Edits to a minibinder against a cyanobacterial DUF2808 domain-containing protein

Target, a DUF2808 domain-containing protein from Cyanobacteriota (possibly a single domain of it): MKKFLLNGLAALAMTSTLAVAAVPAAQATFTAATVSEAGILRGGQDHYFEVSVEGDSLQRVRVQCITFHELDGLEIFVGDKAVEPSVNYGFEEFTLTFAEPVPTDETIRIVMKNSRVRGTINAGIDVPYRVYGTYPNLGAEVPLGTAVIRTPGGGSR

Starting design, a 63-residue minibinder: MKKYLGGGDLAWEIDGVREVIAHIERELAKTTDPERRAYLERVLRYFREELAELEAAAREASQ

Predicted complex (target, then binder):
Amino acid sequence: MKKFLLNGLAALAMTSTLAVAAVPAAQATFTAATVSEAGILRGGQDHYFEVSVEGDSLQRVRVQCITFHELDGLEIFVGDKAVEPSVNYGFEEFTLTFAEPVPTDETIRIVMKNSRVRGTINAGIDVPYRVYGTYPNLGAEVPLGTAVIRTPGGGSR
Amino acid sequence: MKKYLGGGDLAWEIDGVREVIAHIERELAKTTDPERRAYLERVLRYFREELAELEAAAREASQ
Repeated sequence: MKKFLLNGLAALAMTSTLAVAAVPAAQATFTAATVSEAGILRGGQDHYFEVSVEGDSLQRVRVQCITFHELDGLEIFVGDKAVEPSVNYGFEEFTLTFAEPVPTDETIRIVMKNSRVRGTINAGIDVPYRVYGTYPNLGAEVPLGTAVIRTPGGGSR
Repeated sequence: MKKYLGGGDLAWEIDGVREVIAHIERELAKTTDPERRAYLERVLRYFREELAELEAAAREASQ
């Protein structure tokens, strides 16, 4: 840092402190949260996917399911910690609202317990989940991607 | 950074990103606070770039 700090305003060395306060704003880049992993658990009985939280904190996650998709419950994790967000079930979708916005660099894991399509576990089809996230600081919902679960064939056999 | 896009169904995501861009543009039209504008402009830049990538991917998939 040059001694423009010595411009006399500061008969105070504090003017040099103002020059320090002129530290360039960190290059603030924005990268949206995304679906970062998807798979099955318990031999295909559960479907899961993960959202890598980026850019800003996420308050809500909305998941659109395919027609005739059924599930018995949800297990939700932020990092390694089980959490219990509010859940609103709608037509072929559900929305999670977190008590506190989930901060950047966390991973949200969503486990859809006993996932079935037309009553069948492991129907041998690709099961897409369209995922949206709400950034309260943006005031908007953002598409985060599609989690695609490739189910094994054989059904409950 | 590429998500599971499920093969050729990019139209859904393109439409969603276009809606986000329109939202941000409306907010910028109403917003005078410089720090808020700078934030919205950074986010807008990201989604405009994302839209361009999605549209390029959609053209590639149609070939």

The site comprised target strands bearing Arg130, Tyr132 and Gly139 to Thr146, together with loops bearing Ala28 to Ala32, Asp56, Asn137 and Leu138. The binder's first helix lay mainly along the strands, and its second mainly faced the loops. All structures and outcomes described here are computed predictions, and none was tested experimentally. Each trial was compared with the baseline, the best design up to that point.

In the presence of L5H, G6K, R36K and F47A (trial 1), predicted binding was greatly diminished. In the second helix, binder Phe47 had rested against target Phe30, Ala32 and Val142, a hydrophobic patch that alanine no longer reached. Lysine lost the hydrogen bond from binder Arg36 to the backbone of target Asn137, while binder loop positions 5 and 6 had little contact to lose. The helix edits were the likelier causes, though neither was isolated.

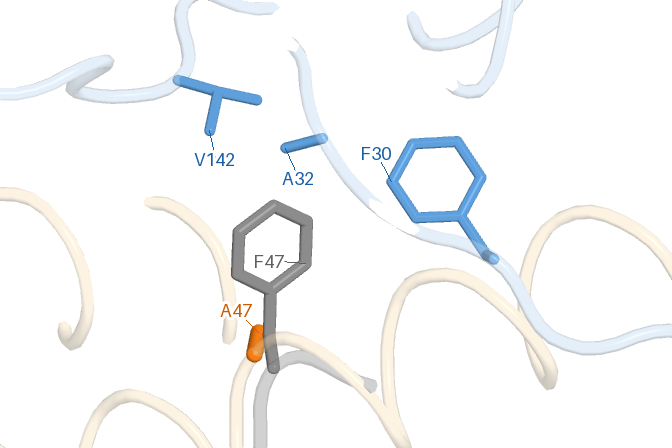
F47A beside target Phe30, Ala32 and Val142, with the old side chain in gray, the new one in orange and target residues in blue. These views use one predicted model apiece and draw its polar contacts as dashes; a bond that most other predictions lack is treated as absent in the text.

Upon W12F and A57R (trial 2), the complex was predicted to form about as readily, and the baseline was kept. In the first helix, binder Trp12 had spanned target Arg130, Tyr132, Pro143 and Gly145, whereas the smaller phenylalanine ring met only Arg130. Binder position 57 stayed clear of the target. The contacts did not explain why the reduced coverage cost so little.

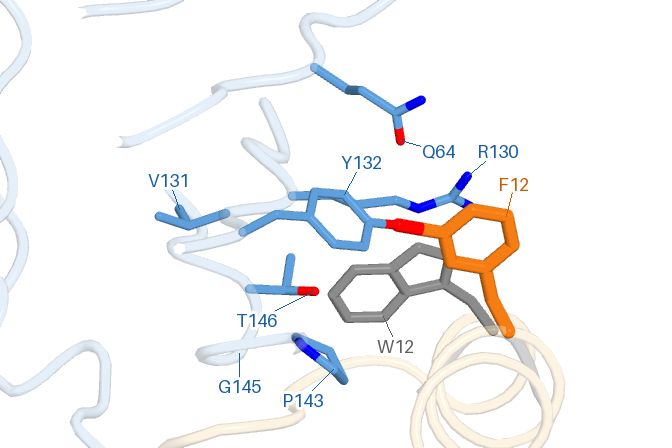
W12F among target residues including Arg130, Tyr132, Pro143 and Gly145.

The R36K and R42G variant (trial 3) was predicted to leave the binder less able to bind the target. Lysine again failed to bond with the backbone of target Asn137. Glycine gave up the packing and backbone hydrogen bond of binder Arg42 at target Ala28, and binder Phe47 lost touch with target Phe30. The missing contacts, or glycine's tendency to loosen a helix, may have been responsible.

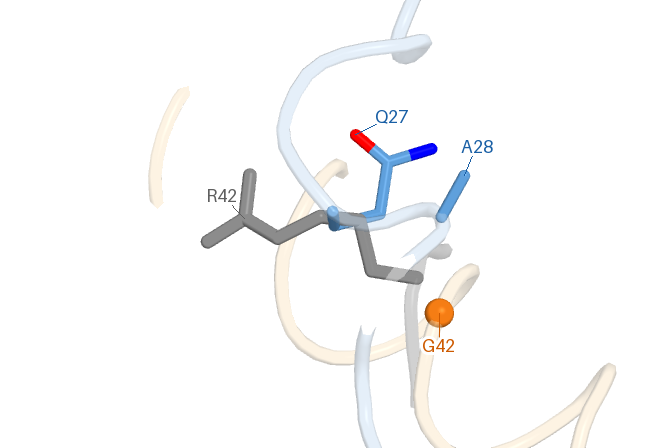
R42G beside target Gln27 and Ala28.

With H23F and Y46F (trial 4), the modelled association seemed to hold, and neither edit was carried forward. Binder Phe46 covered target Phe30, Thr31 and Ala32 as tyrosine had, suggesting that the ring mattered more than the hydroxyl. Binder Phe23 lost histidine's hydrogen bond to the backbone of target Leu138 but lay against Leu138, Gly139 and Ala140. New contacts from binder Arg36 and Tyr39 to target Leu138 may have compensated.

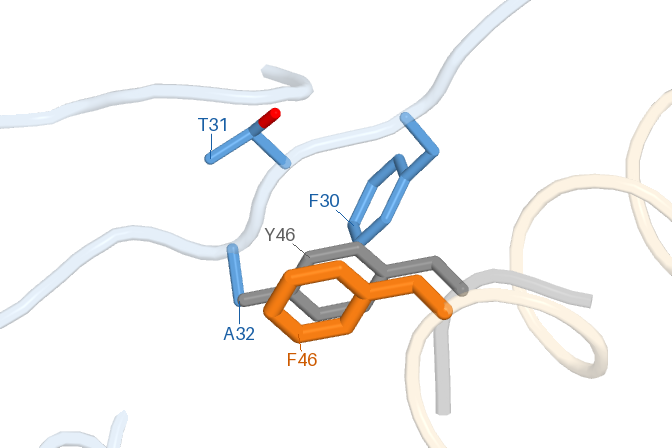
Y46F beside target Phe30, Thr31 and Ala32.

Against the target, the W12Q and V20W form (trial 5) was predicted to perform far worse than the baseline. It could not be placed reliably, so its contacts were unknown. Glutamine removed the broad ring of binder Trp12 from the target strands, and tryptophan may have been too large where binder Val20 had met target Val142.

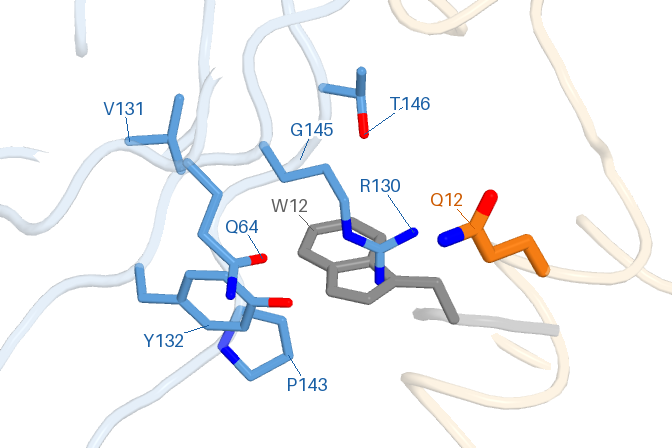
W12Q with target residues including Arg130, Tyr132, Pro143 and Gly145.

In the presence of Y4E and Y39D (trial 6), computed binding fell sharply, and no dependable arrangement emerged. Binder Tyr4 had made no lasting contact, but binder Tyr39, in the second helix, had hydrogen-bonded to target Asp56 and leaned on Asn137. Aspartate would remove that ring and bring a negative charge toward target Asp56, a plausible source of the loss.

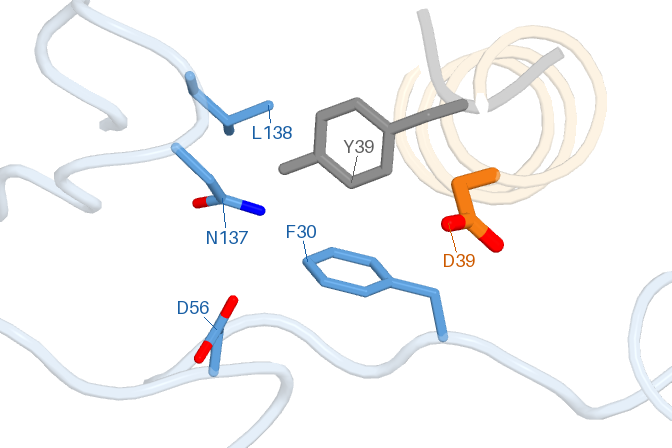
Y39D with target Phe30, Asp56, Asn137 and Leu138.

Upon E13M and V43A (trial 7), the complex was predicted to form more readily, and this variant became the baseline. Binder Glu13 had touched only target Pro143, whereas methionine extended along Pro143, Leu144 and Gly145, a stretch suited to a flexible nonpolar chain. Binder Ala43 kept target Phe30 but released Leu138. Binder Tyr39 now reached both of these, and binder His23 gained a hydrogen bond to the backbone of target Gly139. The smaller alanine may have let its neighbours settle closer, but the two edits' contributions could not be separated.

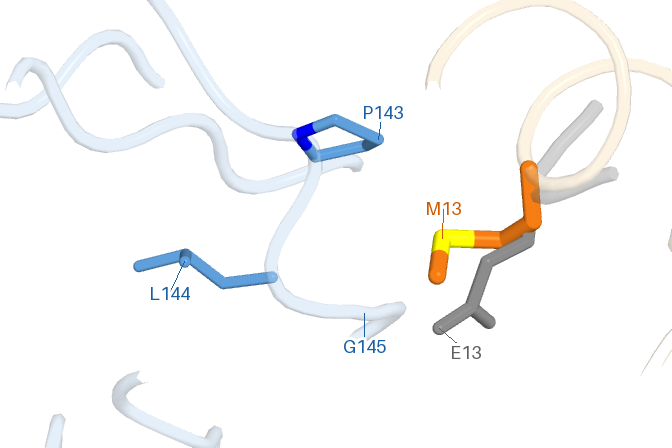
E13M beside target Pro143, Leu144 and Gly145.

The W12Y, M13D, G16T and R36M variant (trial 8) was expected to be far less able to bind. The binder shifted, and its Tyr12 retained only target Tyr132. Binder Asp13 exchanged methionine's packing for a salt bridge with target Arg130, binder Thr16 pressed on target Pro143, and binder Met36 could not hydrogen-bond to target Asn137. The new salt bridge evidently did not offset the other changes.

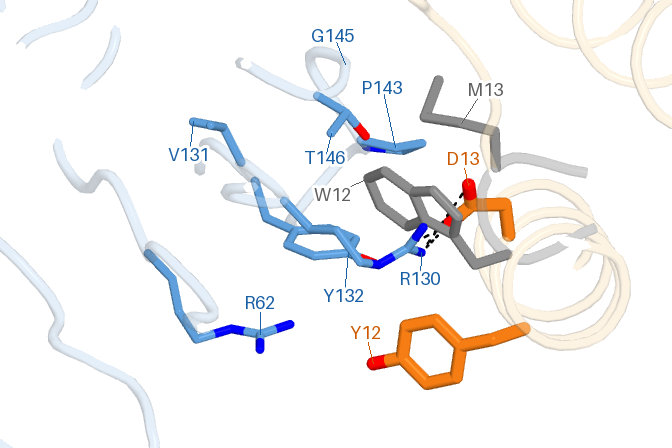
W12Y and M13D among target residues including Arg130, Tyr132 and Pro143.

With G16Y and V20F (trial 9), the predicted association deteriorated severely, leaving no trustworthy binding geometry. Binder Gly16 had just grazed target Pro143, and binder Val20 had fitted against target Val142. This face of the first helix probably ran too close to the strand to accommodate both aromatic rings.

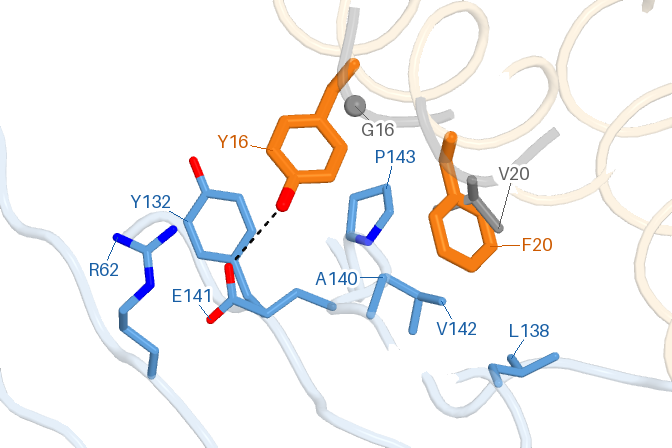
V20F and G16Y with target residues including Tyr132, Val142 and Pro143.

Against the target, the W12Y, G16V, V17I and H23L form (trial 10) was computed to fare far worse than the baseline. Binder Tyr12 contacted target Arg130 and hydrogen-bonded to Tyr132, while binder Val16 and Ile17 both met target Pro143. However, the binder moved, and its Met13 left target Leu144 and Gly145. Leucine also lacked the bonds from binder His23 to the backbone of target Leu138 and Gly139. Added bulk over the proline may have displaced the helix.

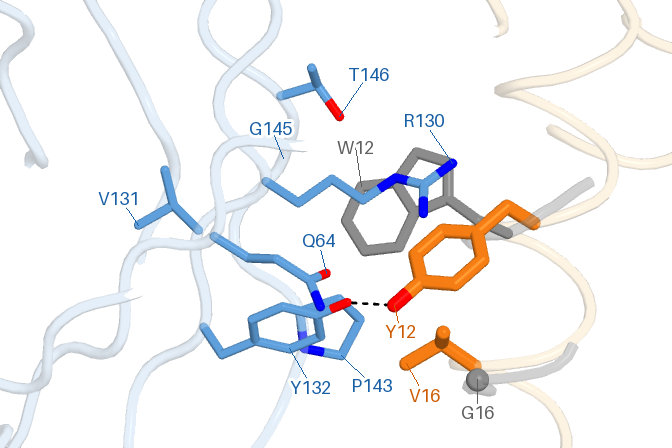
W12Y and G16V among target residues including Arg130, Tyr132 and Pro143.

In the presence of L5D, D9N, W12F and R42A (trial 11), predicted binding appeared essentially unaffected, so the baseline stood. Binder position 5 lost target Val148, and binder Asn9 traded aspartate's salt bridge with target Arg130 for a hydrogen bond and packing at Thr146. This time binder Phe12 reached the same target residues as tryptophan. Binder Ala42 lost arginine's bond to target Gln27 but still lay on Ala28 and Thr29, and binder Arg45 gained a bond to the backbone of target Ala28. Gains and losses may have balanced.

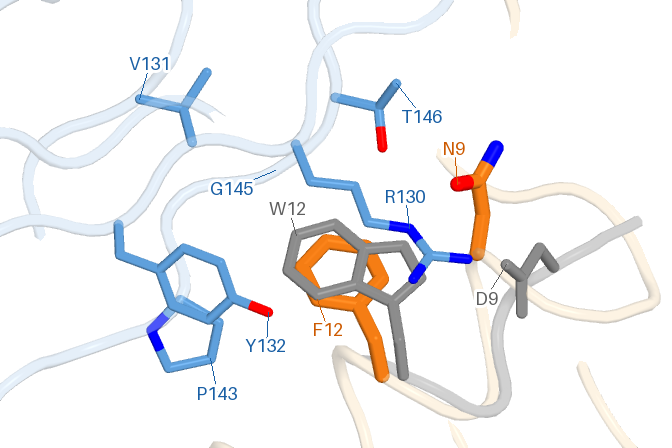
W12F and D9N among target residues including Arg130, Tyr132 and Thr146.

Upon G16Y and R42L (trial 12), the modelled complex formed much less readily. Binder Leu42 kept target Ala28 and Thr29, much as alanine had. Binder Tyr16 hydrogen-bonded to target Glu141 and contacted Tyr132, Val142 and Pro143, yet the binder was displaced and its Met13 again lost target Leu144 and Gly145. Every variant that enlarged binder Gly16 had shifted or lost its placement, suggesting a need for close approach there, although other edits were always present.

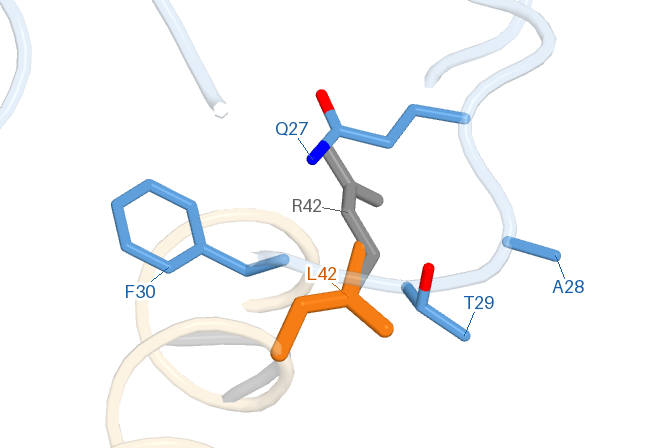
R42L beside target Gln27, Ala28, Thr29 and Phe30, with the old binder superimposed on the new pose.

The A43E and E50D variant (trial 13) was predicted to leave the binder much less able to engage the target, and its position was uncertain. Binder Glu50 had had no stable partner on the target, whereas binder Ala43 had sat against target Phe30. Forcing a longer, charged side chain into that hydrophobic spot was the likelier problem.

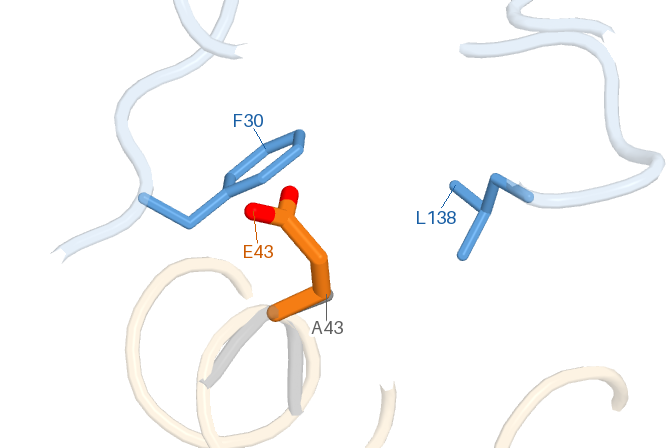
A43E beside target Phe30 and Leu138, with the variant superimposed on the earlier design's pose.

With L5F, D9K, H23Y and Y39K (trial 14), the computed association worsened greatly, and no reliable complex was obtained. Lysine at binder position 9 would face target Arg130 with a like charge. The edits also replaced binder His23, with its backbone hydrogen bonds, and binder Tyr39, which had linked target Phe30, Asp56, Asn137 and Leu138. A lysine might pair with target Asp56 but would hardly reproduce that ring's packing. No single cause could be assigned.

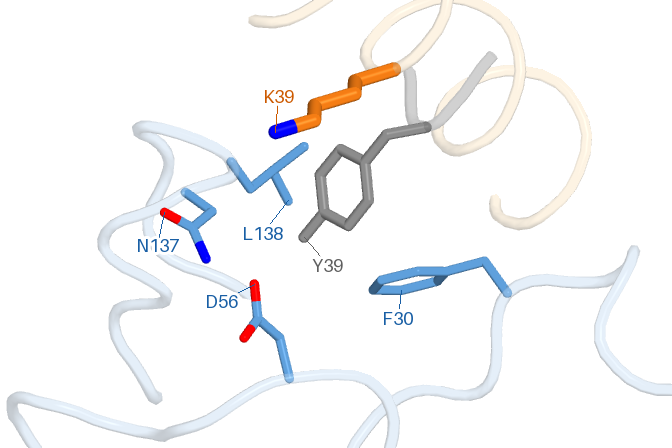
Y39K with target Phe30, Asp56, Asn137 and Leu138.

Against the target, the G6T, G8D, D9H and R42A form (trial 15) was predicted to perform better than the baseline, and replaced it. Binder His9 hydrogen-bonded to target Arg130 in place of the salt bridge, and its ring added packing against Pro128 and Thr146. Binder Asp8 only brushed target Arg130, and binder Thr6 made no persistent contact. As in trial 11, binder Ala42 lay on target Ala28 and Thr29 while binder Arg45 bonded to the Ala28 backbone. Binder Trp12 gained target Thr146, though binder Met13 lost target Gly145. Broader packing around binder His9 may have helped, but the gain belonged to the set of edits.

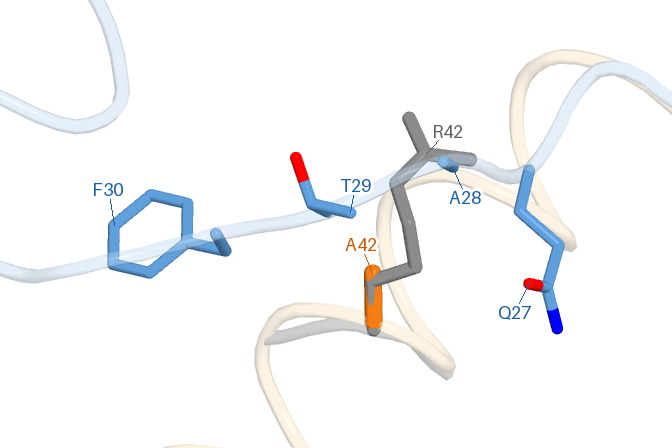
R42A beside target Gln27, Ala28, Thr29 and Phe30.

In the presence of E53D and A57R (trial 16), modelled binding appeared about the same, and the edits were not retained. Both positions lay late in the binder's second helix and made no sustained target contact before or after, consistent with the outcome.

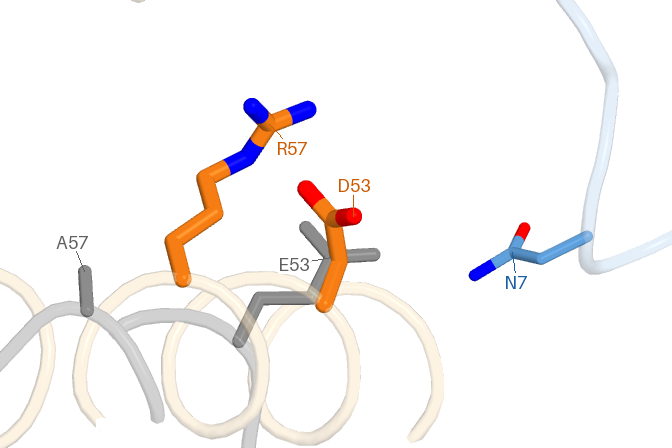
E53D and A57R with target Asn7.

Upon W12I and F47T (trial 17), the complex was predicted to form far less readily. Binder Ile12 met target Ile66 instead of tryptophan's partners on the strands, and binder Thr47 met target Pro143 instead of Phe30, Ala32 and Val142. The binder had slid, making new contacts elsewhere while its His9 lost target Arg130 and Thr146 and its Met13 lost target Pro143. Removing an aromatic ring from each helix probably left it poorly anchored.

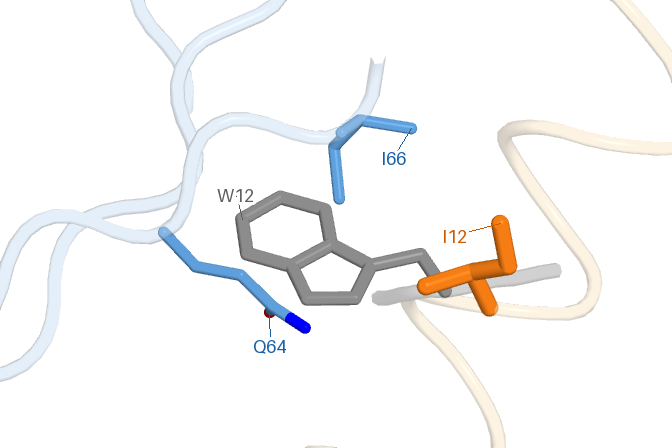
W12I beside target Gln64 and Ile66, with the old binder superimposed on the new pose.

The best design overall came from trial 15 and carried G6T, G8D, D9H, E13M, R42A and V43A. It was predicted to bind far better than the starting design, with a confidently modelled interface.

Final design: MKKYLTGDHLAWMIDGVREVIAHIERELAKTTDPERRAYLEAALRYFREELAELEAAAREASQ

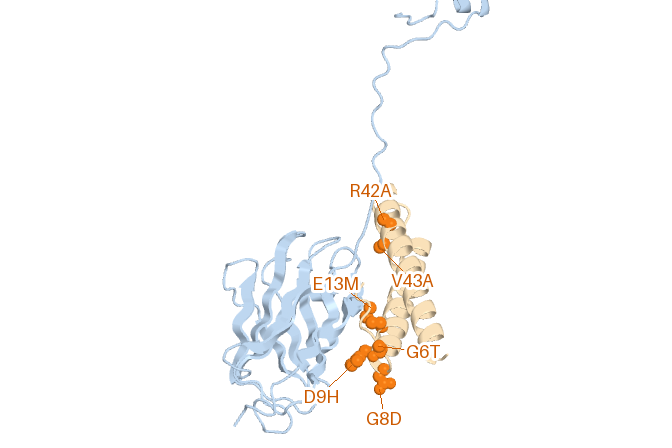
The whole final complex, with the target in pale blue, the binder in pale orange and side chains that differ from the start as orange spheres.

On the binder's first helix, the predictions favored an aromatic ring at position 12, over target Arg130, Tyr132 and Pro143. Tryptophan or phenylalanine served, while tyrosine appeared only in poorly performing combinations. The improved designs had histidine at binder position 9, beside target Arg130 and Thr146, and methionine at binder position 13, on target Pro143. They kept binder Gly16 and Val20 small, and binder His23 bonded to the target backbone, although phenylalanine was tolerated there.

On the second helix, the predictions favored binder Arg36 reaching the backbone of target Asn137, binder Tyr39 bonding to target Asp56, and aromatic rings at binder positions 46 and 47 around target Phe30. Alanine suited binder positions 42 and 43, with binder Arg45 bonding to the nearby target backbone. Although edits were always combined, the results argued against bulk at binder positions 16 and 20, charge at 39 and 43, and loss of the rings at 12 and 47, and more tentatively against lysine at 9 or 36 and glycine at 42.